# Side-chain swaps in a nanobody against a Protofrankia carrier domain protein

The target is a carrier domain-containing protein from Protofrankia, and the sequence used may represent just one domain of it. The site is a largely helical surface with an adjoining loop, where hydrophobic side chains lie among charged ones.

Target sequence: MTKNLEITVDREELRGLVADAIERPPAEVVDDADFISELDLDSLMMLEIVVRLEKRYRIKVKDEEFAGITSLNGVYDLVTAKLGGT

Starting nanobody (VHH, 126 residues): QVQLQESGGGLVMTGGSLRLSCAVSGRTSDVNIMAWFRQAPGKEREFVSGMRLEDGSTYSADSVKDRFTISRDKTKNTVYLQMNSLKPEDTAVYYCAASERDLFLHAEHAILYDYWGQGTQVTVSS

Modelled complex:
């Protein structure tokens, strides 16, 4: 039997973390806005987000998972999966 | 937790070679990426070369990729930087760095690295 933690990641906390990492207002970090094409983030800003996620949630992100972090929704899905084991 | 100690720096003539060593101690099983950075006077620290320890993959900055080679000796927990065809522009303090993260495609970014050595001076004279 696989034990699942019922972890609810606070989407607004994530929005704040992402917004702070890229030095933009939270209102600009719309749930499905593409980080690269719509927010014009460069690789260093993307890495800044990931490093803060790893520290905040005590998770480790791999190269293949990094590629999937393209929006706030992607961040939410990744962190939820890492914490829940799903 | 992880401790890094560089050695092998010194004075060398243009066109010469030098090999830097980085001894890794402590909880070495947690380290996934090793890299060399350098900092010249008045400049920001810059990436030189990195290695993913799991599979031995390497990546080097364009300015050094045909002249510098990162390698390691698993039996001694030591990472090396072989520097050939040295130029005055290579004069810098060279730092060994280690990361527990598994983000090797981003190895050129200093923010990735949790542990740093004290640095070793390399001086290349004309």
């Amino acid at each position: 039997m696989t034990k699942n933690l019922e972890i609810t990641v606070d989407r607004e906390e994530l929005r704040g973390l992402v917004a702070d990492a890229i030095e933009r207002p939270p209102a600009e970090v719309v749930d499905d806005a593409d980080f690269i094409s719509e927010l014009d983030l460069d690789s260093l800003m993307m890495l800044e987000i990931v490093v803060r996620l790893e520290k905040r949630y005590r998770i480790k992100v791999k190269d293949e998972e990094f590629a999937g972090i393209t929006s706030l929704n992607g961040v939410y899905d990744l962190v939820t999966a890492k914490l829940g084991g799903t | 937790q992880v401790q890094l100690q560089e050695s092998g720096g010194g004075l060398v003539m243009t066109g010469g070679s030098l090999r830097l060593s980085c001894a890794v101690s402590g909880r070495t099983s947690d380290v996934n990426i090793m890299a060399w950075f350098r900092q010249a006077p008045g400049k920001e620290r810059e990436f030189v070369s990195g290695m993913r320890l799991e599979d031995g993959s390497t990546y080097s900055a364009d300015s050094v990729k045909d002249r510098f080679t990162i390698s390691r000796d698993k039996t001694k927990n030591t990472v090396y930087l072989q520097m050939n065809s040295l130029k005055p522009e290579d004069t810098a303090v060279y730092y060994c760095a280690a990361s527990e993260r598994d983000l090797f495609l981003h190895a050129e970014h200093a923010i990735l690295y949790d542990y740093w050595g004290q640095g070793t001076q390399v001086t290349v004279s004309s």

All structures and binding effects described here were predicted by computation, and none was measured in a lab. Numbering is sequential along each chain and follows no antibody scheme.

The starting binder met the target through CDR3. Its Arg101 lay against target Val51 and formed a salt bridge with Glu54, while its Leu103 sat against target Val61, Lys62 and Phe66. The backbone of binder Phe104 and Leu105 hydrogen-bonded to target Asp63. Binder His106, His109 and Ile111 gathered around target Leu47.

Each candidate carried one swap and was compared with the parent, meaning the best design up to that point.

## His106Asn

Swapping binder His106 for asparagine was predicted to be neutral, and the parent was kept. Histidine had rested against target Leu47 and Phe66, whereas the smaller asparagine reached only Leu47. The Phe66 contact from this position therefore seemed dispensable, at least with another polar side chain in place.

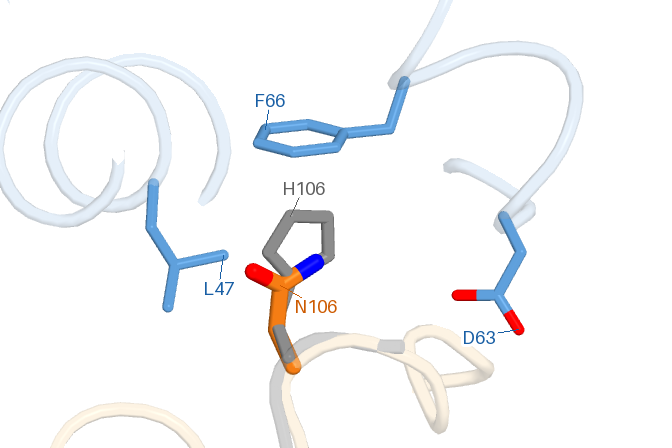
His106Asn, with the old side chain in gray, the new one in orange, and target Leu47, Asp63 and Phe66 in blue. These views use one predicted model apiece and draw its polar contacts as dashes; only those that persist from model to model count as bonds in the text.

## Leu103Ile

The Leu103Ile candidate was predicted to bind worse. Leucine had nestled against target Val61, Lys62 and Phe66, but the isoleucine version could not be placed reliably. The two are equal in size and both hydrophobic, so branching next to the backbone may have spoiled the fit.

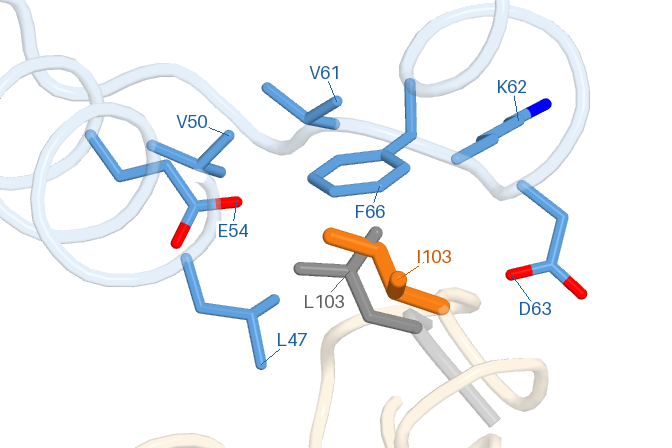
Leu103Ile, shown with target residues including Val61, Lys62 and Phe66.

## His106Leu

With His106Leu, the nanobody was expected to be a weaker binder. Leucine kept the contacts with target Leu47 and Phe66, but its neighbors changed. Binder His109 left target Leu47 and hydrogen-bonded to Ser43, and binder Ile111 lost target Glu48. Replacing a flat, polar ring with a branched hydrocarbon may have unsettled this stretch of the loop.

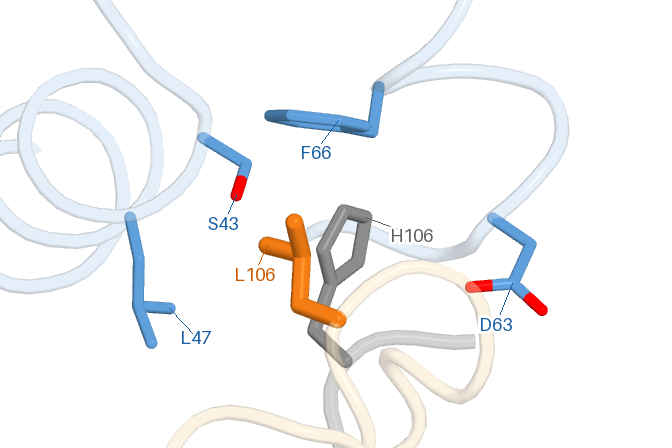
His106Leu beside target Ser43, Leu47, Asp63 and Phe66.

## Leu103Arg

Leu103Arg was predicted to be strongly deleterious. No trustworthy arrangement of the complex emerged, so the new contacts were unknown. A long, charged side chain would plausibly be a poor match for target Val61 and Phe66, which had given leucine a nonpolar resting place.

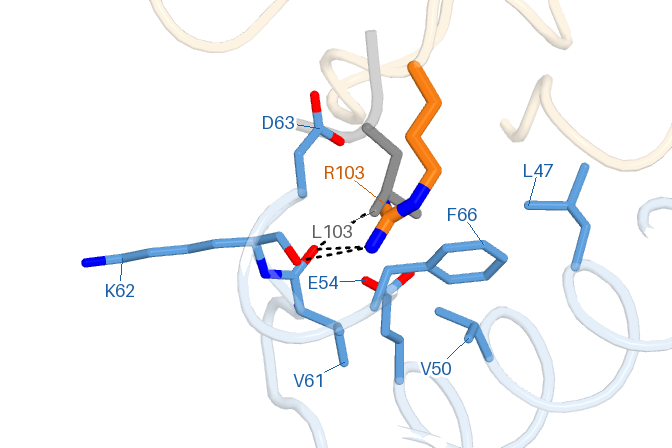
Leu103Arg and the target surface around Val61, Lys62 and Phe66.

## His106Met

The candidate carrying His106Met was predicted to bind worse. Its position on the target was uncertain, leaving it unclear whether methionine could cover target Leu47 and Phe66 as histidine had. Together with the asparagine and leucine results, this suggested that binder position 106 preferred a polar side chain despite its hydrophobic neighbors.

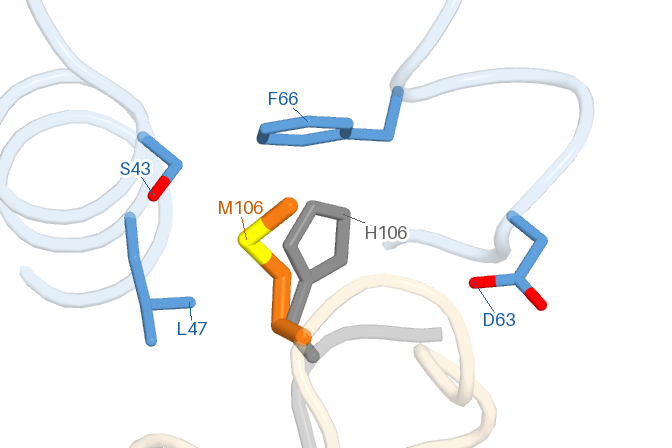
His106Met with target Ser43, Leu47, Asp63 and Phe66.

## Asp102Lys

Reversing a charge with Asp102Lys was predicted to leave binding about the same, so the parent stayed. Aspartate had only grazed target Val61, Lys62 and Asp63. Lysine made a backbone hydrogen bond to Asp63, and the binder shifted.

Binder Arg101 traded target Val51 for Leu47, gaining a hydrogen bond to the Val61 backbone and a salt bridge with Asp63. Meanwhile, binder Leu103 lost target Lys62, and binder Phe104 lost its bond to Asp63. The gains and losses apparently canceled.

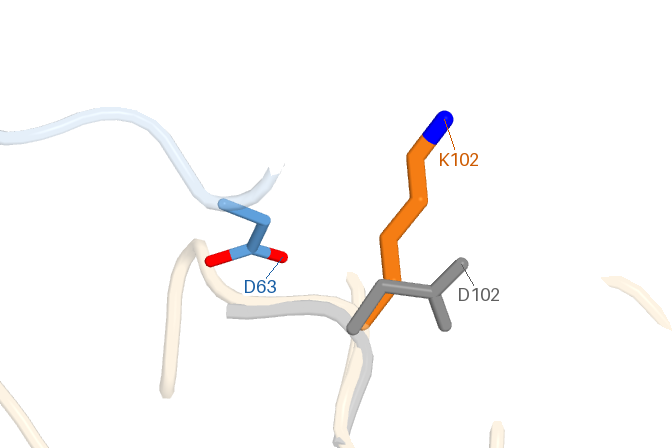
Asp102Lys near target Asp63, with the old binder laid onto the new pose.

## Leu103Tyr

Leu103Tyr was expected to give a much weaker binder. Leucine's fit against target Val61, Lys62 and Phe66 gave way to a complex that could not be modeled with confidence. Tyrosine's bulky ring, its hydroxyl or both could have been responsible.

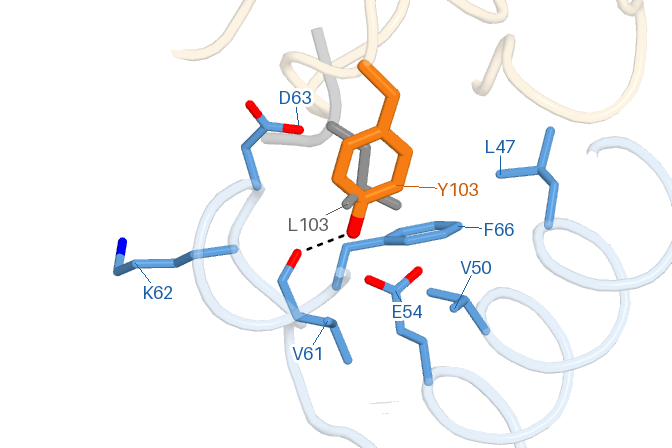
Leu103Tyr among target residues including Leu47, Val61 and Phe66.

## Leu103Phe

The Leu103Phe candidate was predicted to bind far worse. It too lacked a dependable placement, and since phenylalanine has no hydroxyl, polarity alone could not explain the results at this position. The space beside target Val61 and Phe66 appeared to select for leucine's shape as well as its hydrophobicity.

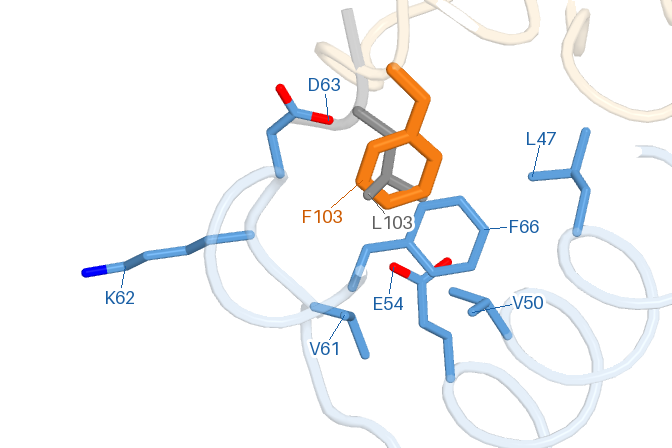
Leu103Phe, with target Val50, Val61 and Phe66 among the residues drawn.

## His109Thr

Exchanging binder His109 for threonine was predicted to be highly deleterious. Histidine had spanned target Leu44 and Leu47, and no reliable binding geometry was found for the variant. Threonine's short, branched side chain may have fitted badly, though there were no contacts to confirm that.

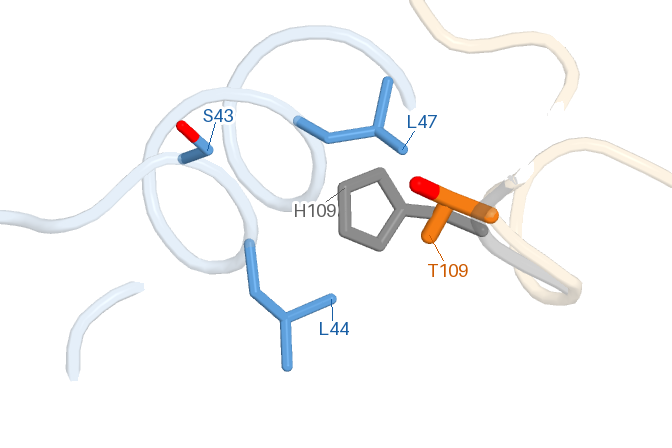
His109Thr next to target Ser43, Leu44 and Leu47.

## Arg101Lys

With Arg101Lys, the design was expected to be a far weaker binder. Arginine had leaned on target Val51 and paired with Glu54, while the lysine variant's placement remained doubtful. Positive charge alone was apparently insufficient, perhaps because arginine's flat guanidinium group offers more surface and different hydrogen-bond geometry.

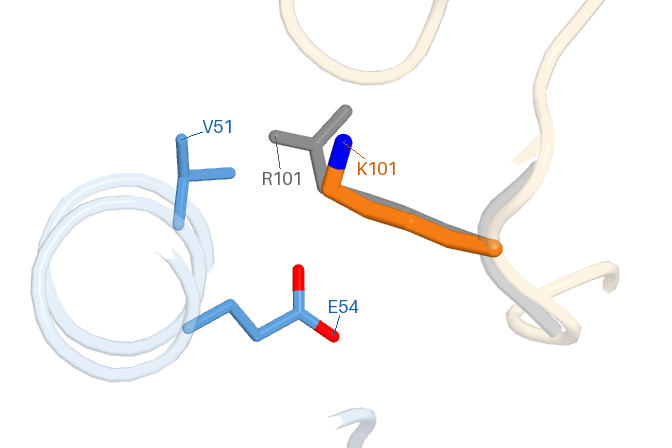
Arg101Lys near target Val51 and Glu54, with the variant laid onto the earlier design's pose.

## Glu100Asp

Glu100Asp was predicted to be beneficial, and this candidate became the parent. Glutamate had made only glancing contact with target Lys60, whereas aspartate formed a backbone hydrogen bond to it. The charge was unchanged, so the shorter side chain probably helped by letting the main chain settle against the target's loop.

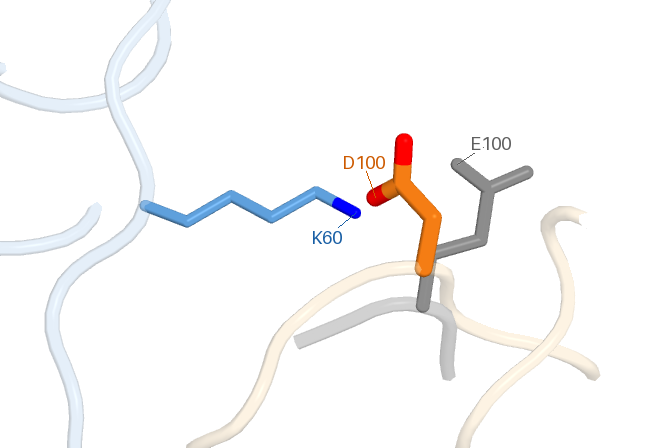
Glu100Asp beside target Lys60.

## Arg101Tyr

Made on the new parent, Arg101Tyr was predicted to bind worse. Tyrosine preserved the packing against target Val51 and Glu54 and removed a positive charge that had sat close to target Lys55. It also gave up the salt bridge with Glu54, which seemingly mattered more than any relief from repulsion.

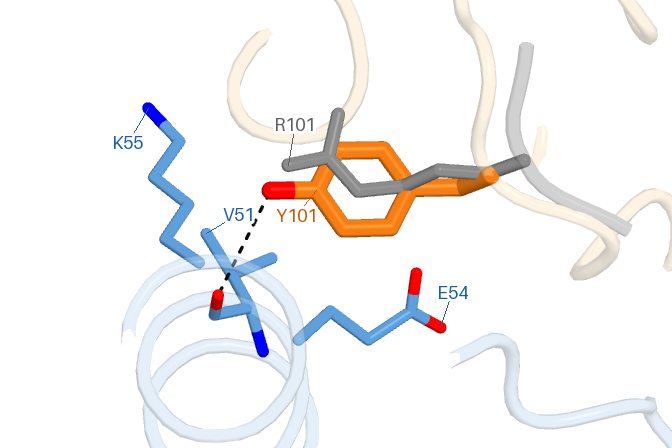
Arg101Tyr with target Val51, Glu54 and Lys55.

## His109Leu

A much weaker binder was expected from His109Leu. Histidine had touched target Leu44 and Leu47, and leucine retained only Leu47. That loss hardly explained so large an effect, but making the side chain more hydrophobic did not improve its modeled fit to these leucines.

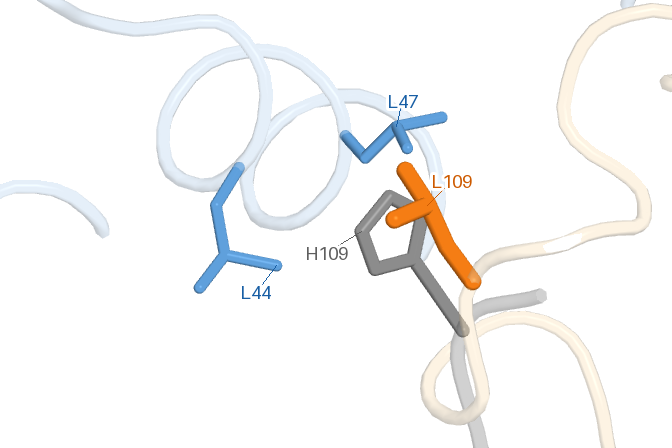
His109Leu alongside target Leu44 and Leu47.

## Asp102Glu

The Asp102Glu candidate was predicted to bind better and took over as parent, with Glu100Asp retained. In the preceding parent, binder Asp102 had rested against target Lys62, and glutamate lay against Lys60 instead. The extra methylene may have allowed a more comfortable contact along this lysine-bearing loop, although no salt bridge appeared.

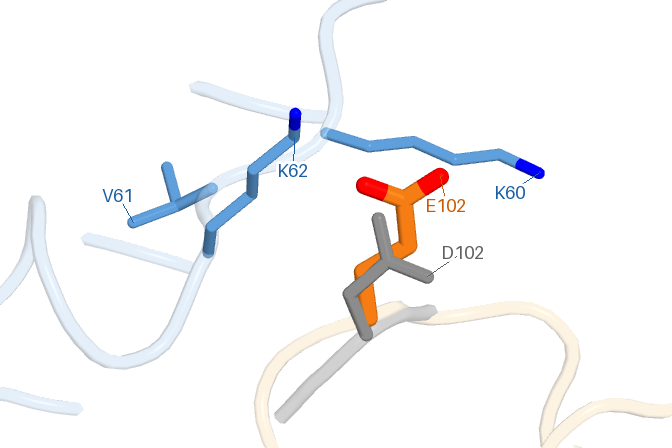
Asp102Glu with target Lys60, Val61 and Lys62.

## Leu112Arg

Leu112Arg was predicted to be severely deleterious. Both side chains merely brushed target Leu47 and Val51. Elsewhere, binder His106 gained contact with target Ser43, and binder His109 hydrogen-bonded to Ser43 and reached Leu44. These contacts did not explain the outcome, though bringing a charge near a hydrophobic patch may have been costly.

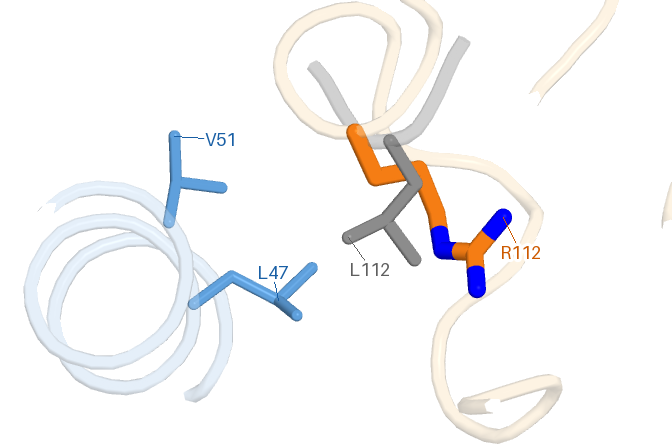
Leu112Arg near target Leu47 and Val51.

## Arg101Trp

The nanobody with Arg101Trp was predicted to bind much worse. Arginine had supplied contact with target Val51 and the salt bridge to Glu54, and the variant found no convincing position. Tryptophan cannot form that ion pair, and its rigid bulk may also have been hard to accommodate.

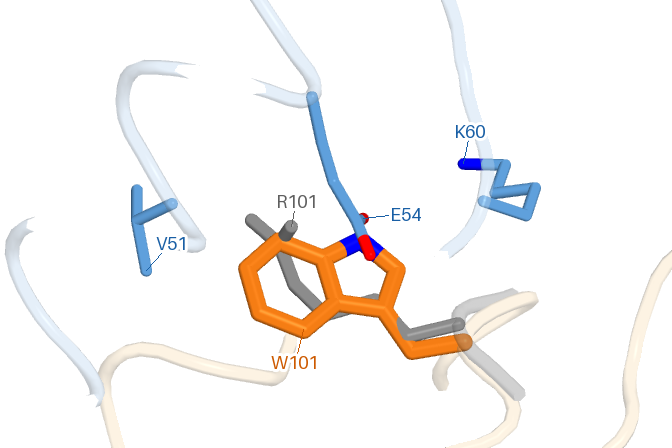
Arg101Trp with target Val51, Glu54 and Lys60.

## His109Ser

His109Ser was predicted to be neutral and was not carried forward. In this parent, histidine lay against only target Leu47. Serine scarcely reached that residue, but binder Ile111 picked up target Leu44, possibly compensating. A small, unbranched side chain may have allowed an adjustment that threonine and leucine did not, although those were tried on different parents.

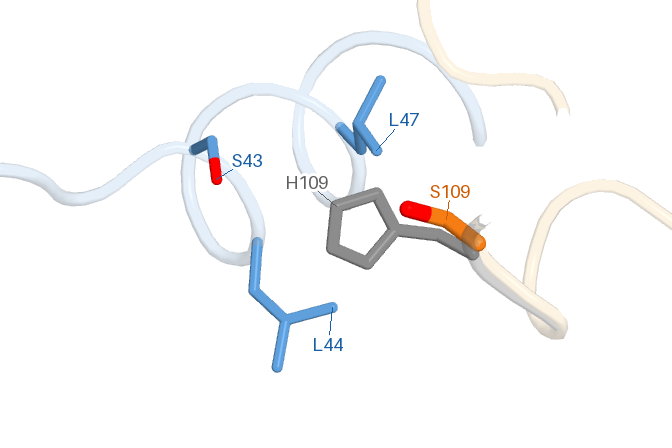
His109Ser beside target Ser43, Leu44 and Leu47.

## Leu105Asn

With Leu105Asn, the candidate was expected to be a stronger binder, and it became the parent. Asparagine kept leucine's backbone hydrogen bond and packing with target Asp63. Farther along CDR3, binder Asp114 gained a salt bridge with target Lys55. A polar amide probably suited the neighboring carboxylate better than a hydrocarbon did, and the new ion pair may have contributed.

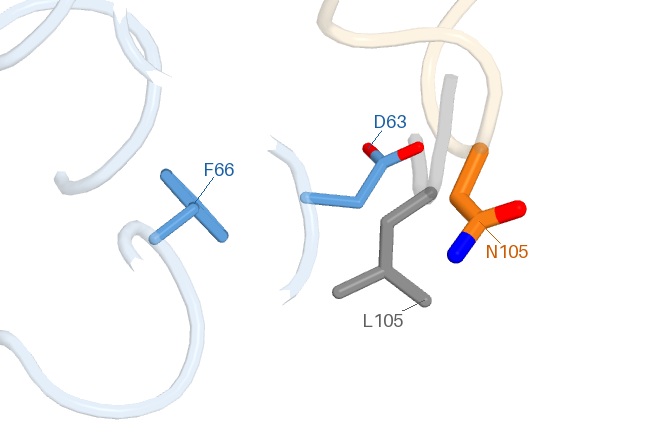
Leu105Asn next to target Asp63 and Phe66.

## Arg101Asn

Arg101Asn was predicted to be deleterious, leaving the parent in place. Asparagine hydrogen-bonded to target Glu54 but lost arginine's salt bridge and its packing against Val51 and Glu54.

Binder Asp100 exchanged its backbone bond to target Lys60 for a salt bridge, and binder Leu103 gained target Lys62. However, binder Glu102 and Ile111 lost target Lys60 and Leu47, respectively. The rearrangement apparently could not replace arginine's reach and charge.

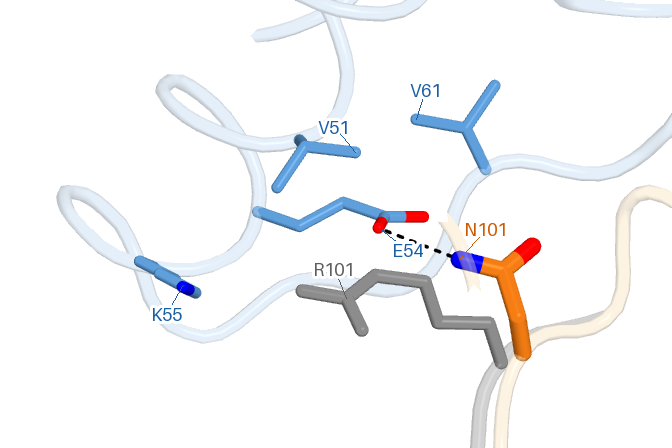
Arg101Asn with target Val51, Glu54, Lys55 and Val61.

## The final design: Glu100Asp/Asp102Glu/Leu105Asn

The best design carried Glu100Asp/Asp102Glu/Leu105Asn. It was predicted to bind far better than the starting nanobody, and its interface was modeled with confidence.

Final sequence: QVQLQESGGGLVMTGGSLRLSCAVSGRTSDVNIMAWFRQAPGKEREFVSGMRLEDGSTYSADSVKDRFTISRDKTKNTVYLQMNSLKPEDTAVYYCAASDRELFNHAEHAILYDYWGQGTQVTVSS

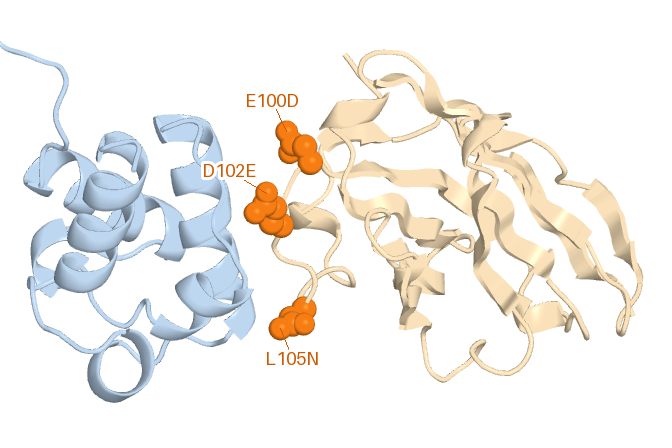
The whole final complex, with the target in pale blue, the binder in pale orange and the side chains that differ from the start as orange spheres.

## What this target wants from a binder

The predictions favored a CDR3 anchored by Arg101 and Leu103. Arginine combined packing against target Val51 with a salt bridge to Glu54, and lysine, tyrosine, tryptophan and asparagine all fell short. Leucine fitted against target Val61 and Phe66, where isoleucine was disfavored and aromatic rings or arginine strongly so.

Around target Leu47, the models preferred histidine or asparagine at binder position 106 and histidine at 109, with serine tolerated there in the one parent tested. The swaps to avoid were leucine or methionine at 106, threonine or leucine at 109, and arginine in place of Leu112. Binder Ile111 also covered this patch but was never varied.

The predicted gains came from modest changes facing the target's charged residues: aspartate at binder position 100 and glutamate at 102 near target Lys60, and asparagine at 105 beside target Asp63. The favored design also kept the backbone bonds from binder positions 104 and 105 to Asp63, and paired binder Asp114 with target Lys55.